Reading the edits to a minibinder against a GNAT toxin

The starting design is a 70-residue minibinder with three strands and a helix. It is modelled with its sheet against the target, a GNAT acetyltransferase toxin component from Bifidobacteriaceae, and its helix alongside a long target loop. Everything said here about structure and binding comes from computed predictions, not measurements.

Target: MNEFLPPRRLEENDDIAGFESGLPVVDDWLHNRGLRAQRNGTAVVYASWEKNGPLAGFYTLGAYSVSRDEISGGWMRRNAPKRVPVILLGMLGVDIRYQRSGIGKHLLRDAILRASSAASVIGAKALIVEPAGGSDPFYRKYGFQEIPGTGYLYVKLER

Starting design: MRRKRKWRLTGRVVPDPENGVLWVIVRAVADDGDERKFFFMFPDNGPTEEEKEELLKEVLKEVLRELEKE

Computed backbone of the complex, before any changes:
Amino acid sequence: MNEFLPPRRLEENDDIAGFESGLPVVDDWLHNRGLRAQRNGTAVVYASWEKNGPLAGFYTLGAYSVSRDEISGGWMRRNAPKRVPVILLGMLGVDIRYQRSGIGKHLLRDAILRASSAASVIGAKALIVEPAGGSDPFYRKYGFQEIPGTGYLYVKLER
Amino acid sequence: MRRKRKWRLTGRVVPDPENGVLWVIVRAVADDGDERKFFFMFPDNGPTEEEKEELLKEVLKEVLRELEKE
């Protein structure tokens, strides 16, 4: 019960049916949308299993970048500030059987490291999360700060 | 052959003056209930309210264009 495998990309044949985080939005997304999002390239699902056991937790990463050269006319062309790419931590869920076991911290550390590695390649400056289920204190403990008045949190990826 | 989903977009511009950043945040909801969120980070160069409105409109157009490629 105390050993979790390193997070890896979710695969089509992985058994995820028993996963329950206690947050319906998270559970529904994993069960019904996660593999489709990965096939479509809109997000990557990283999952961690208990050694010889069930799926214990997961997180997702996505990035969106559009060239500012595609924005035509007006103020944007004359004054267009250089857009800074960002990475979205779209979801982070831990099965109720493993909550308070440290896997949430393990998943978040992996997400930050993986986002930082990607950021060094694509120049992304921030990792953003929308906290669910009262999880703001968890993220703030790891240095996330609020986008003012929005409820979204972020951490800078390079110093 | 493929169904094209209709997307409804809402967005806002959020100044973060302590960090010198202007955020643009877009929420997109498809008619099948799928939801996407997009975050754009710009240096805050002191745009007027009208300039922020134009920025938002351009960002919304970019997001919609990208979503319609799916």

Residues belong to the binder unless marked as the target's. On the sheet, W23, I25 and F39 cover a largely hydrophobic patch formed by target L88, I128, I147, Y152 and Y154, while M41 makes a backbone hydrogen bond with target V84. The helix touches target Y64, V66, I71, W75 and M76. Each mutant is built from and compared with the working design, the best so far.

Q: Would ordering K37->E with E66->L give me a better binder than I have now?

A: No, the prediction is a far worse binder. K37 forms a salt bridge with target E130 and rests against target Y152, while E66 touches target Y64. The mutant cannot be placed reliably, but glutamate at 37 would plausibly turn attraction into repulsion.

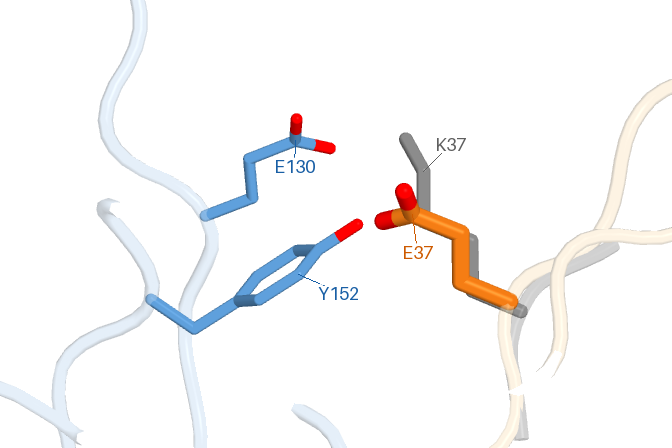
K37->E overlaid on the earlier pose near target E130 and Y152, with the old side chain gray, the new one orange and target residues blue. These views use one predicted model apiece and draw its polar contacts as dashes; the text follows the consensus of the predictions, so the two can differ.

Q: Is the combination E35->I, E51->F and E66->M harmful or helpful?

A: Very harmful, by prediction. E35 has no lasting contact, E51 lies against target W75, and E66 against target Y64. Three charges give way to greasy side chains, and no dependable pose emerges. The old contacts do not explain why.

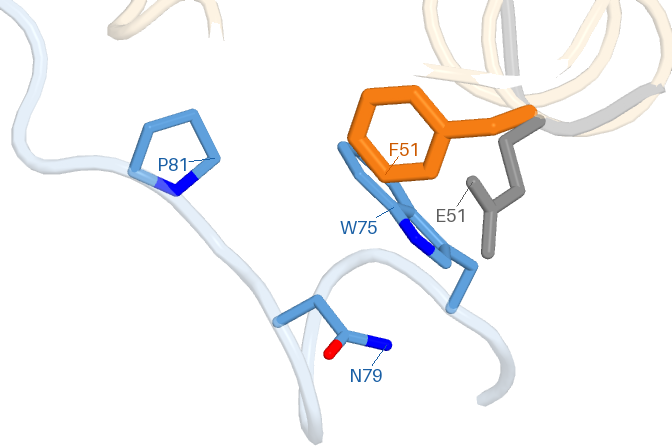
E51->F overlaid on the earlier pose near target W75, N79 and P81.

Q: Suppose W23->P and F39->L were introduced. What would happen to binding?

A: It is predicted to weaken sharply, leaving the pose uncertain. Both rings cover target I128 and I147, with W23 also reaching target Y154 and F39 target L88 and Y152. Smaller side chains probably leave this patch underfilled, and proline, lacking a backbone NH, may disrupt the second strand.

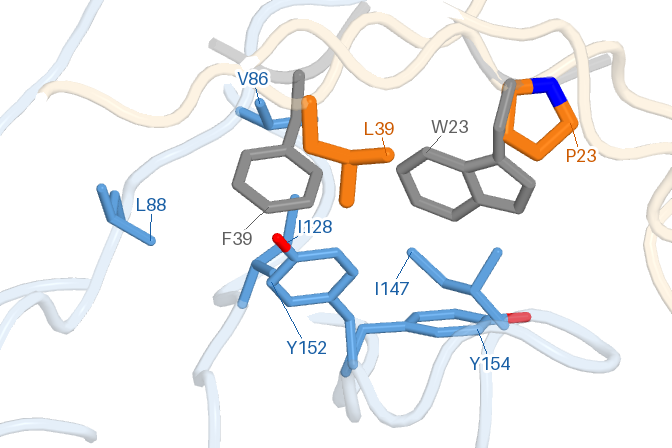
W23->P and F39->L overlaid on the earlier pose near target L88, I128, I147, Y152 and Y154.

Q: Would K37->I, P47->I and E54->S strengthen the binder's grip?

A: No, the modelled grip is much weaker, with no settled placement. Isoleucine cannot reproduce the salt bridge from K37 to target E130, which may be the cost. However, P47, in a loop against target W75, and E54, which grazes that ring, change too.

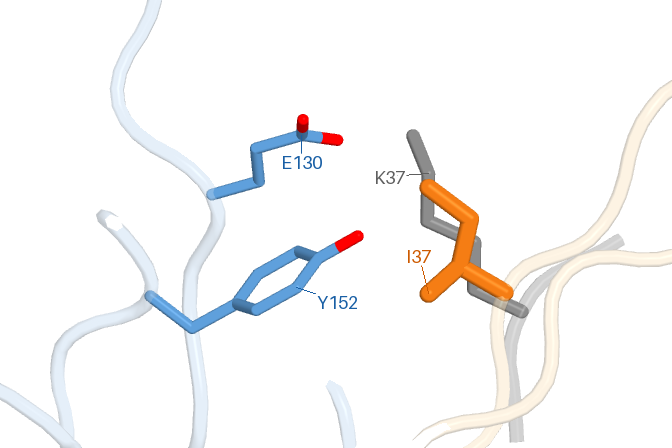
K37->I overlaid on the earlier pose near target E130 and Y152.

Q: Is the I25->T, P43->Q, P47->Y mutant predicted to strengthen or weaken binding?

A: To weaken it greatly. I25 nestles against target I147, T150 and Y152, P43 brushes target P81 and K82, and P47 meets target W75. No trustworthy pose remains. Threonine may be too small and polar for the patch, and replacing both prolines could loosen the backbone.

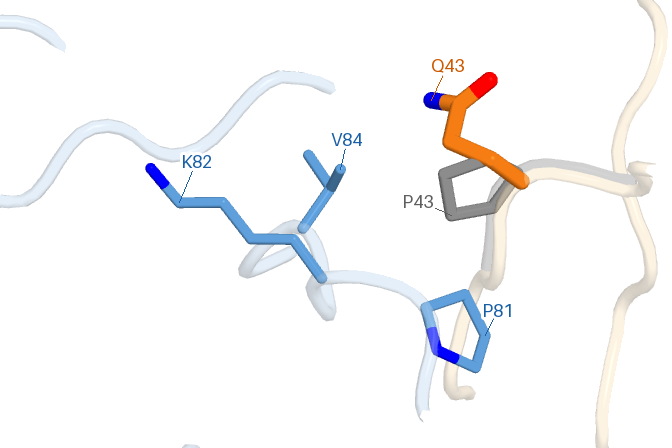
P43->Q overlaid on the earlier pose near target P81, K82 and V84.

Q: Could you say whether T10->S, R12->E and R65->K are favourable together?

A: They are computed to be strongly unfavourable, and the placement becomes doubtful. R12 leans on target T150, R65 only skims target E70, and T10 holds no steady contact. Reversing the charge at 12 is the largest chemical change, but such light contacts do not explain the loss.

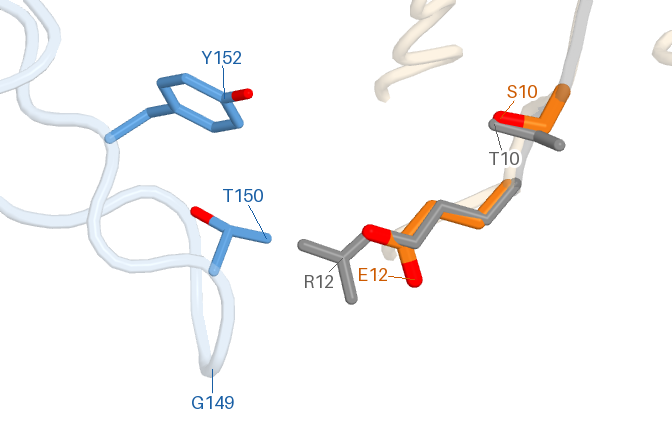
T10->S and R12->E overlaid on the earlier pose near target G149, T150 and Y152.

Q: Would D16->S with M41->K give me a better binder?

A: No, a much worse one is expected. D16 touches target P148 and hydrogen-bonds to target Y154, which serine may be too short to reach. M41 lies against target V84 and V86, where lysine would bring a charge onto nonpolar side chains. The new contacts cannot be resolved.

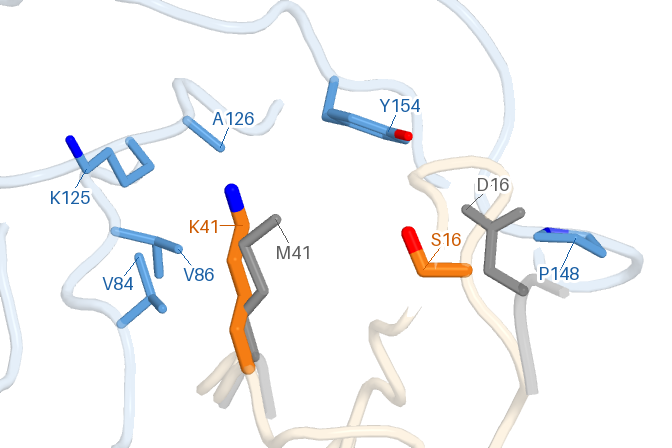
D16->S and M41->K overlaid on the earlier pose near target V84, V86, P148 and Y154.

Q: Is D16->Y with E58->Y harmful or helpful?

A: Severely harmful in the model, which finds no convincing pose. Bulky rings replace the aspartate bonded to target Y154 and the helix glutamate beside target I71. Crowding or loss of that hydrogen bond could be responsible.

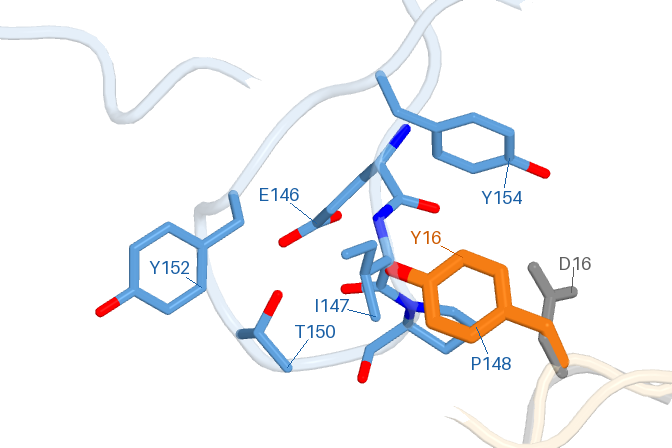
D16->Y overlaid on the earlier pose near target I147, P148 and Y154.

Q: What would happen to binding with D16->P, F40->Y and N45->Q?

A: It would be expected to fall steeply, with no clear docking position. Proline cannot keep the hydrogen bond from D16 to target Y154. F40, against target Y64 and R83, gains a hydroxyl, and N45, at the fringe of target W75 and N79, lengthens. Every replacement of D16 so far fares badly, suggesting that its bond matters, though none is tested alone.

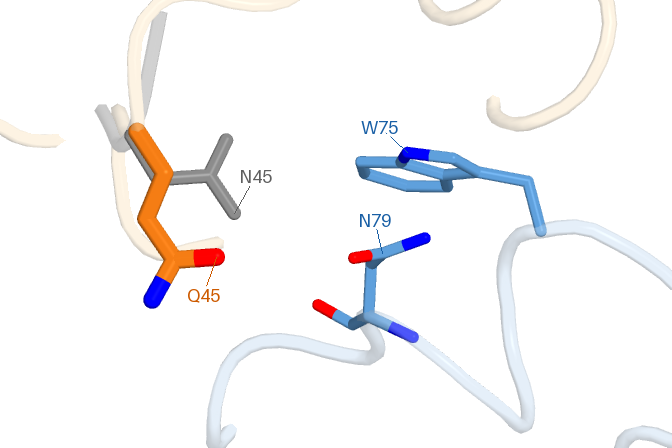
N45->Q overlaid on the earlier pose near target W75 and N79.

Q: Would I25->L, L55->S and E66->I tighten the grip?

A: No, the predicted grip weakens. L25 keeps target T150 and Y152 but loses target I147. S55 keeps target W75 but loses target M76, which F42 and V59 now touch. Position 66 shifts from target Y64 to target V66. The new contacts apparently do not make up for the lost ones.

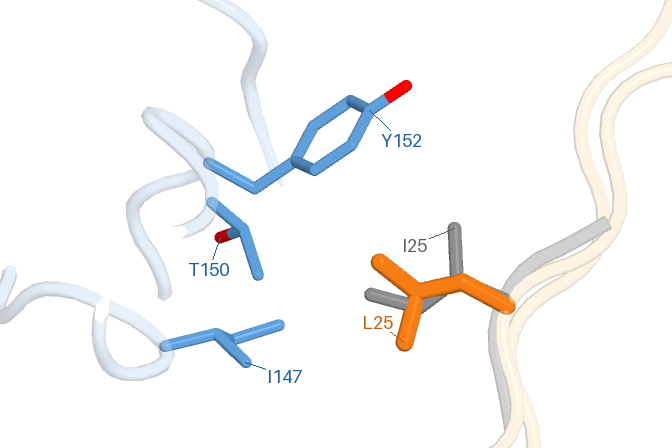
I25->L beside target I147, T150 and Y152.

Q: Is I25->F with F38->Y predicted to strengthen or weaken binding?

A: To weaken it, and the pose is unreliable. Phenylalanine may be too large for the place I25 occupies against target I147, T150 and Y152. The hydroxyl added at 38, beside target Y64, could also contribute.

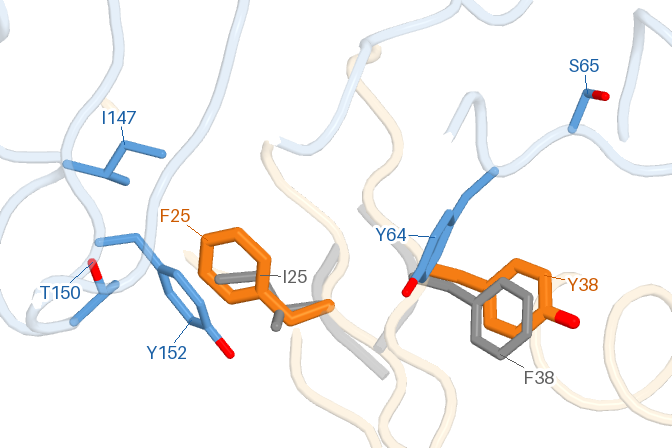
I25->F and F38->Y with target Y64, I147, T150 and Y152.

Q: Could you say whether F38->I, P47->L and E51->Q are favourable together?

A: Yes, they are predicted to be favourable, and this mutant becomes the working design. I38 still meets target Y64, and L47 and Q51 still meet target W75. Elsewhere, F40 gains target I71, F42 gains target K82, and E54 takes up the contact with target W75 that L55 loses. Leucine and neutral glutamine may suit the tryptophan ring better, but no single edit can be credited.

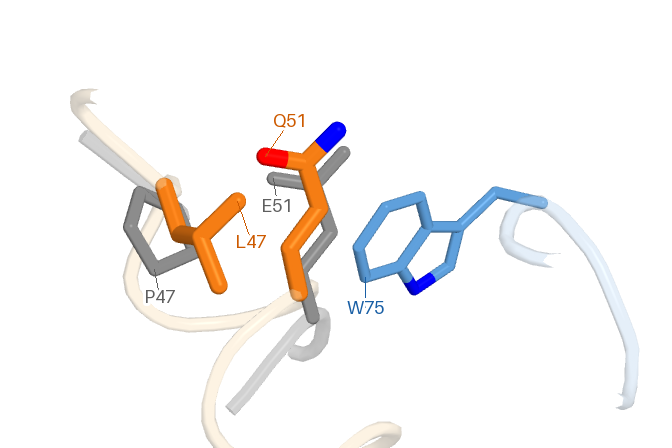
P47->L and E51->Q beside target W75.

Q: Would ordering F39->E, V63->A and E66->D give me a better binder?

A: No, a far worse one is predicted, without a credible pose. Glutamate would put a charge where F39 covers target L88, I128, I147 and Y152, probably at a high cost. Alanine offers target Y64 less surface than V63 does. E66 hydrogen-bonds to target S67 in the working design, and the shorter aspartate may not reach.

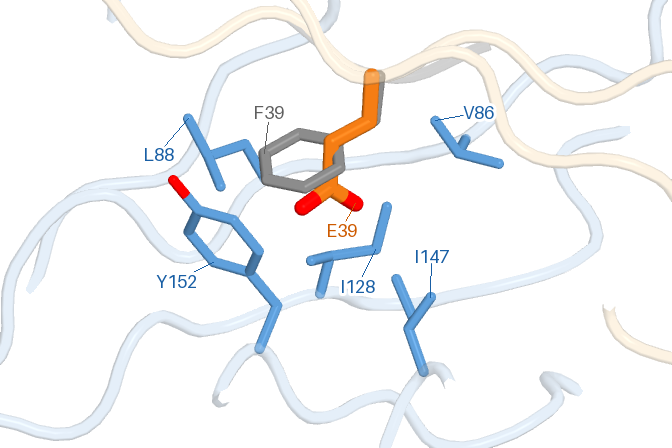
F39->E overlaid on the earlier pose near target L88, I128, I147 and Y152.

Q: Is R12->L with F39->W harmful or helpful?

A: Very harmful, according to a prediction that cannot settle on a pose. R12 now only grazes target G149 and T150, so suspicion falls on the larger ring at 39, against target L88 and I128. Smaller, charged and larger replacements all appear in poor mutants, hinting that phenylalanine fits closely.

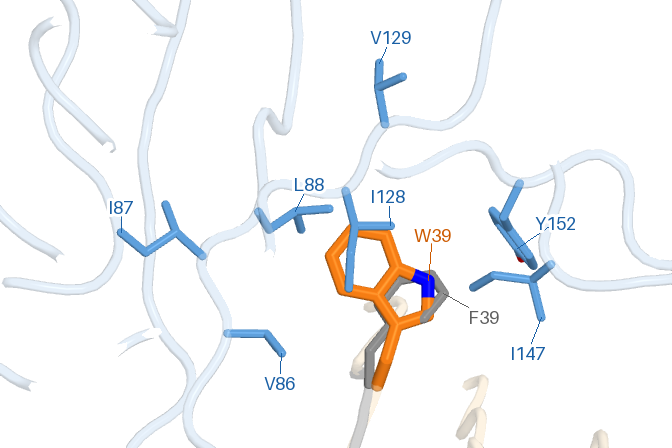
F39->W overlaid on the earlier pose near target L88, I128, I147 and Y152.

Q: Suppose M41->F and E58->N were introduced. What would happen?

A: Modelled binding drops a long way, and the placement is in doubt. A rigid ring may fit target V84 and V86 less well than flexible methionine, straining the backbone hydrogen bond. Asparagine also shortens E58, which lies along target I71, S72, G73 and M76.

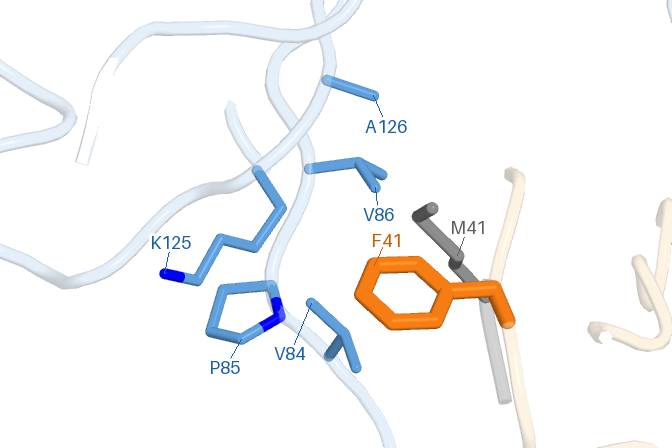
M41->F overlaid on the earlier pose near target V84, P85 and V86.

Q: Would F42->Y and V59->D strengthen the grip?

A: Yes, predicted binding strengthens, and both edits are kept. Y42 retains the old ring's contacts with target P81, K82 and R83, and adds hydrogen bonds to target R68 and R83. D59 forms salt bridges with the same arginines. Both positions give up target I71, as does F40, while E54 moves from target W75 to target M76. Supplying the arginines with polar partners probably outweighs the lost hydrophobic contact.

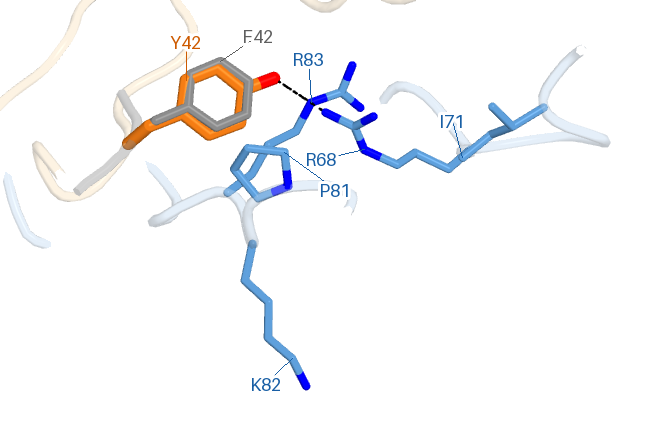
F42->Y with target R68, I71, P81, K82 and R83.

This mutant is the best design overall, carrying F38->I, F42->Y, P47->L, E51->Q and V59->D. It is predicted to bind far better than the start, with a confidently modelled interface.

Final design: MRRKRKWRLTGRVVPDPENGVLWVIVRAVADDGDERKIFFMYPDNGLTEEQKEELLKEDLKEVLRELEKE

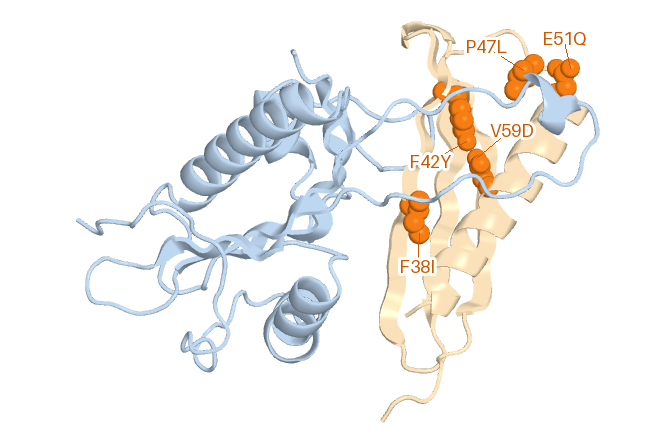
The final complex, with the target pale blue, the binder pale orange and side chains that differ from the start as orange spheres.

Every mutant combines edits, so preferences at single positions are inferences. The predictions favor keeping W23, I25 and F39 on the target's hydrophobic patch, and flexible, nonpolar M41 against target V84 and V86. Around this core, they favor aspartate at 16 for target Y154 and lysine at 37 for target E130.

Along the target's long loop, they favor isoleucine at 38 beside target Y64, and leucine at 47 and glutamine at 51 against target W75. Target R68 and R83 appear to want oxygen-bearing partners, supplied by Y42, D59 and E62. The changes the predictions discourage are resizing the core side chains, putting charge at 39 or 41, placing proline in the second strand, and removing the polar pairings at 16 and 37.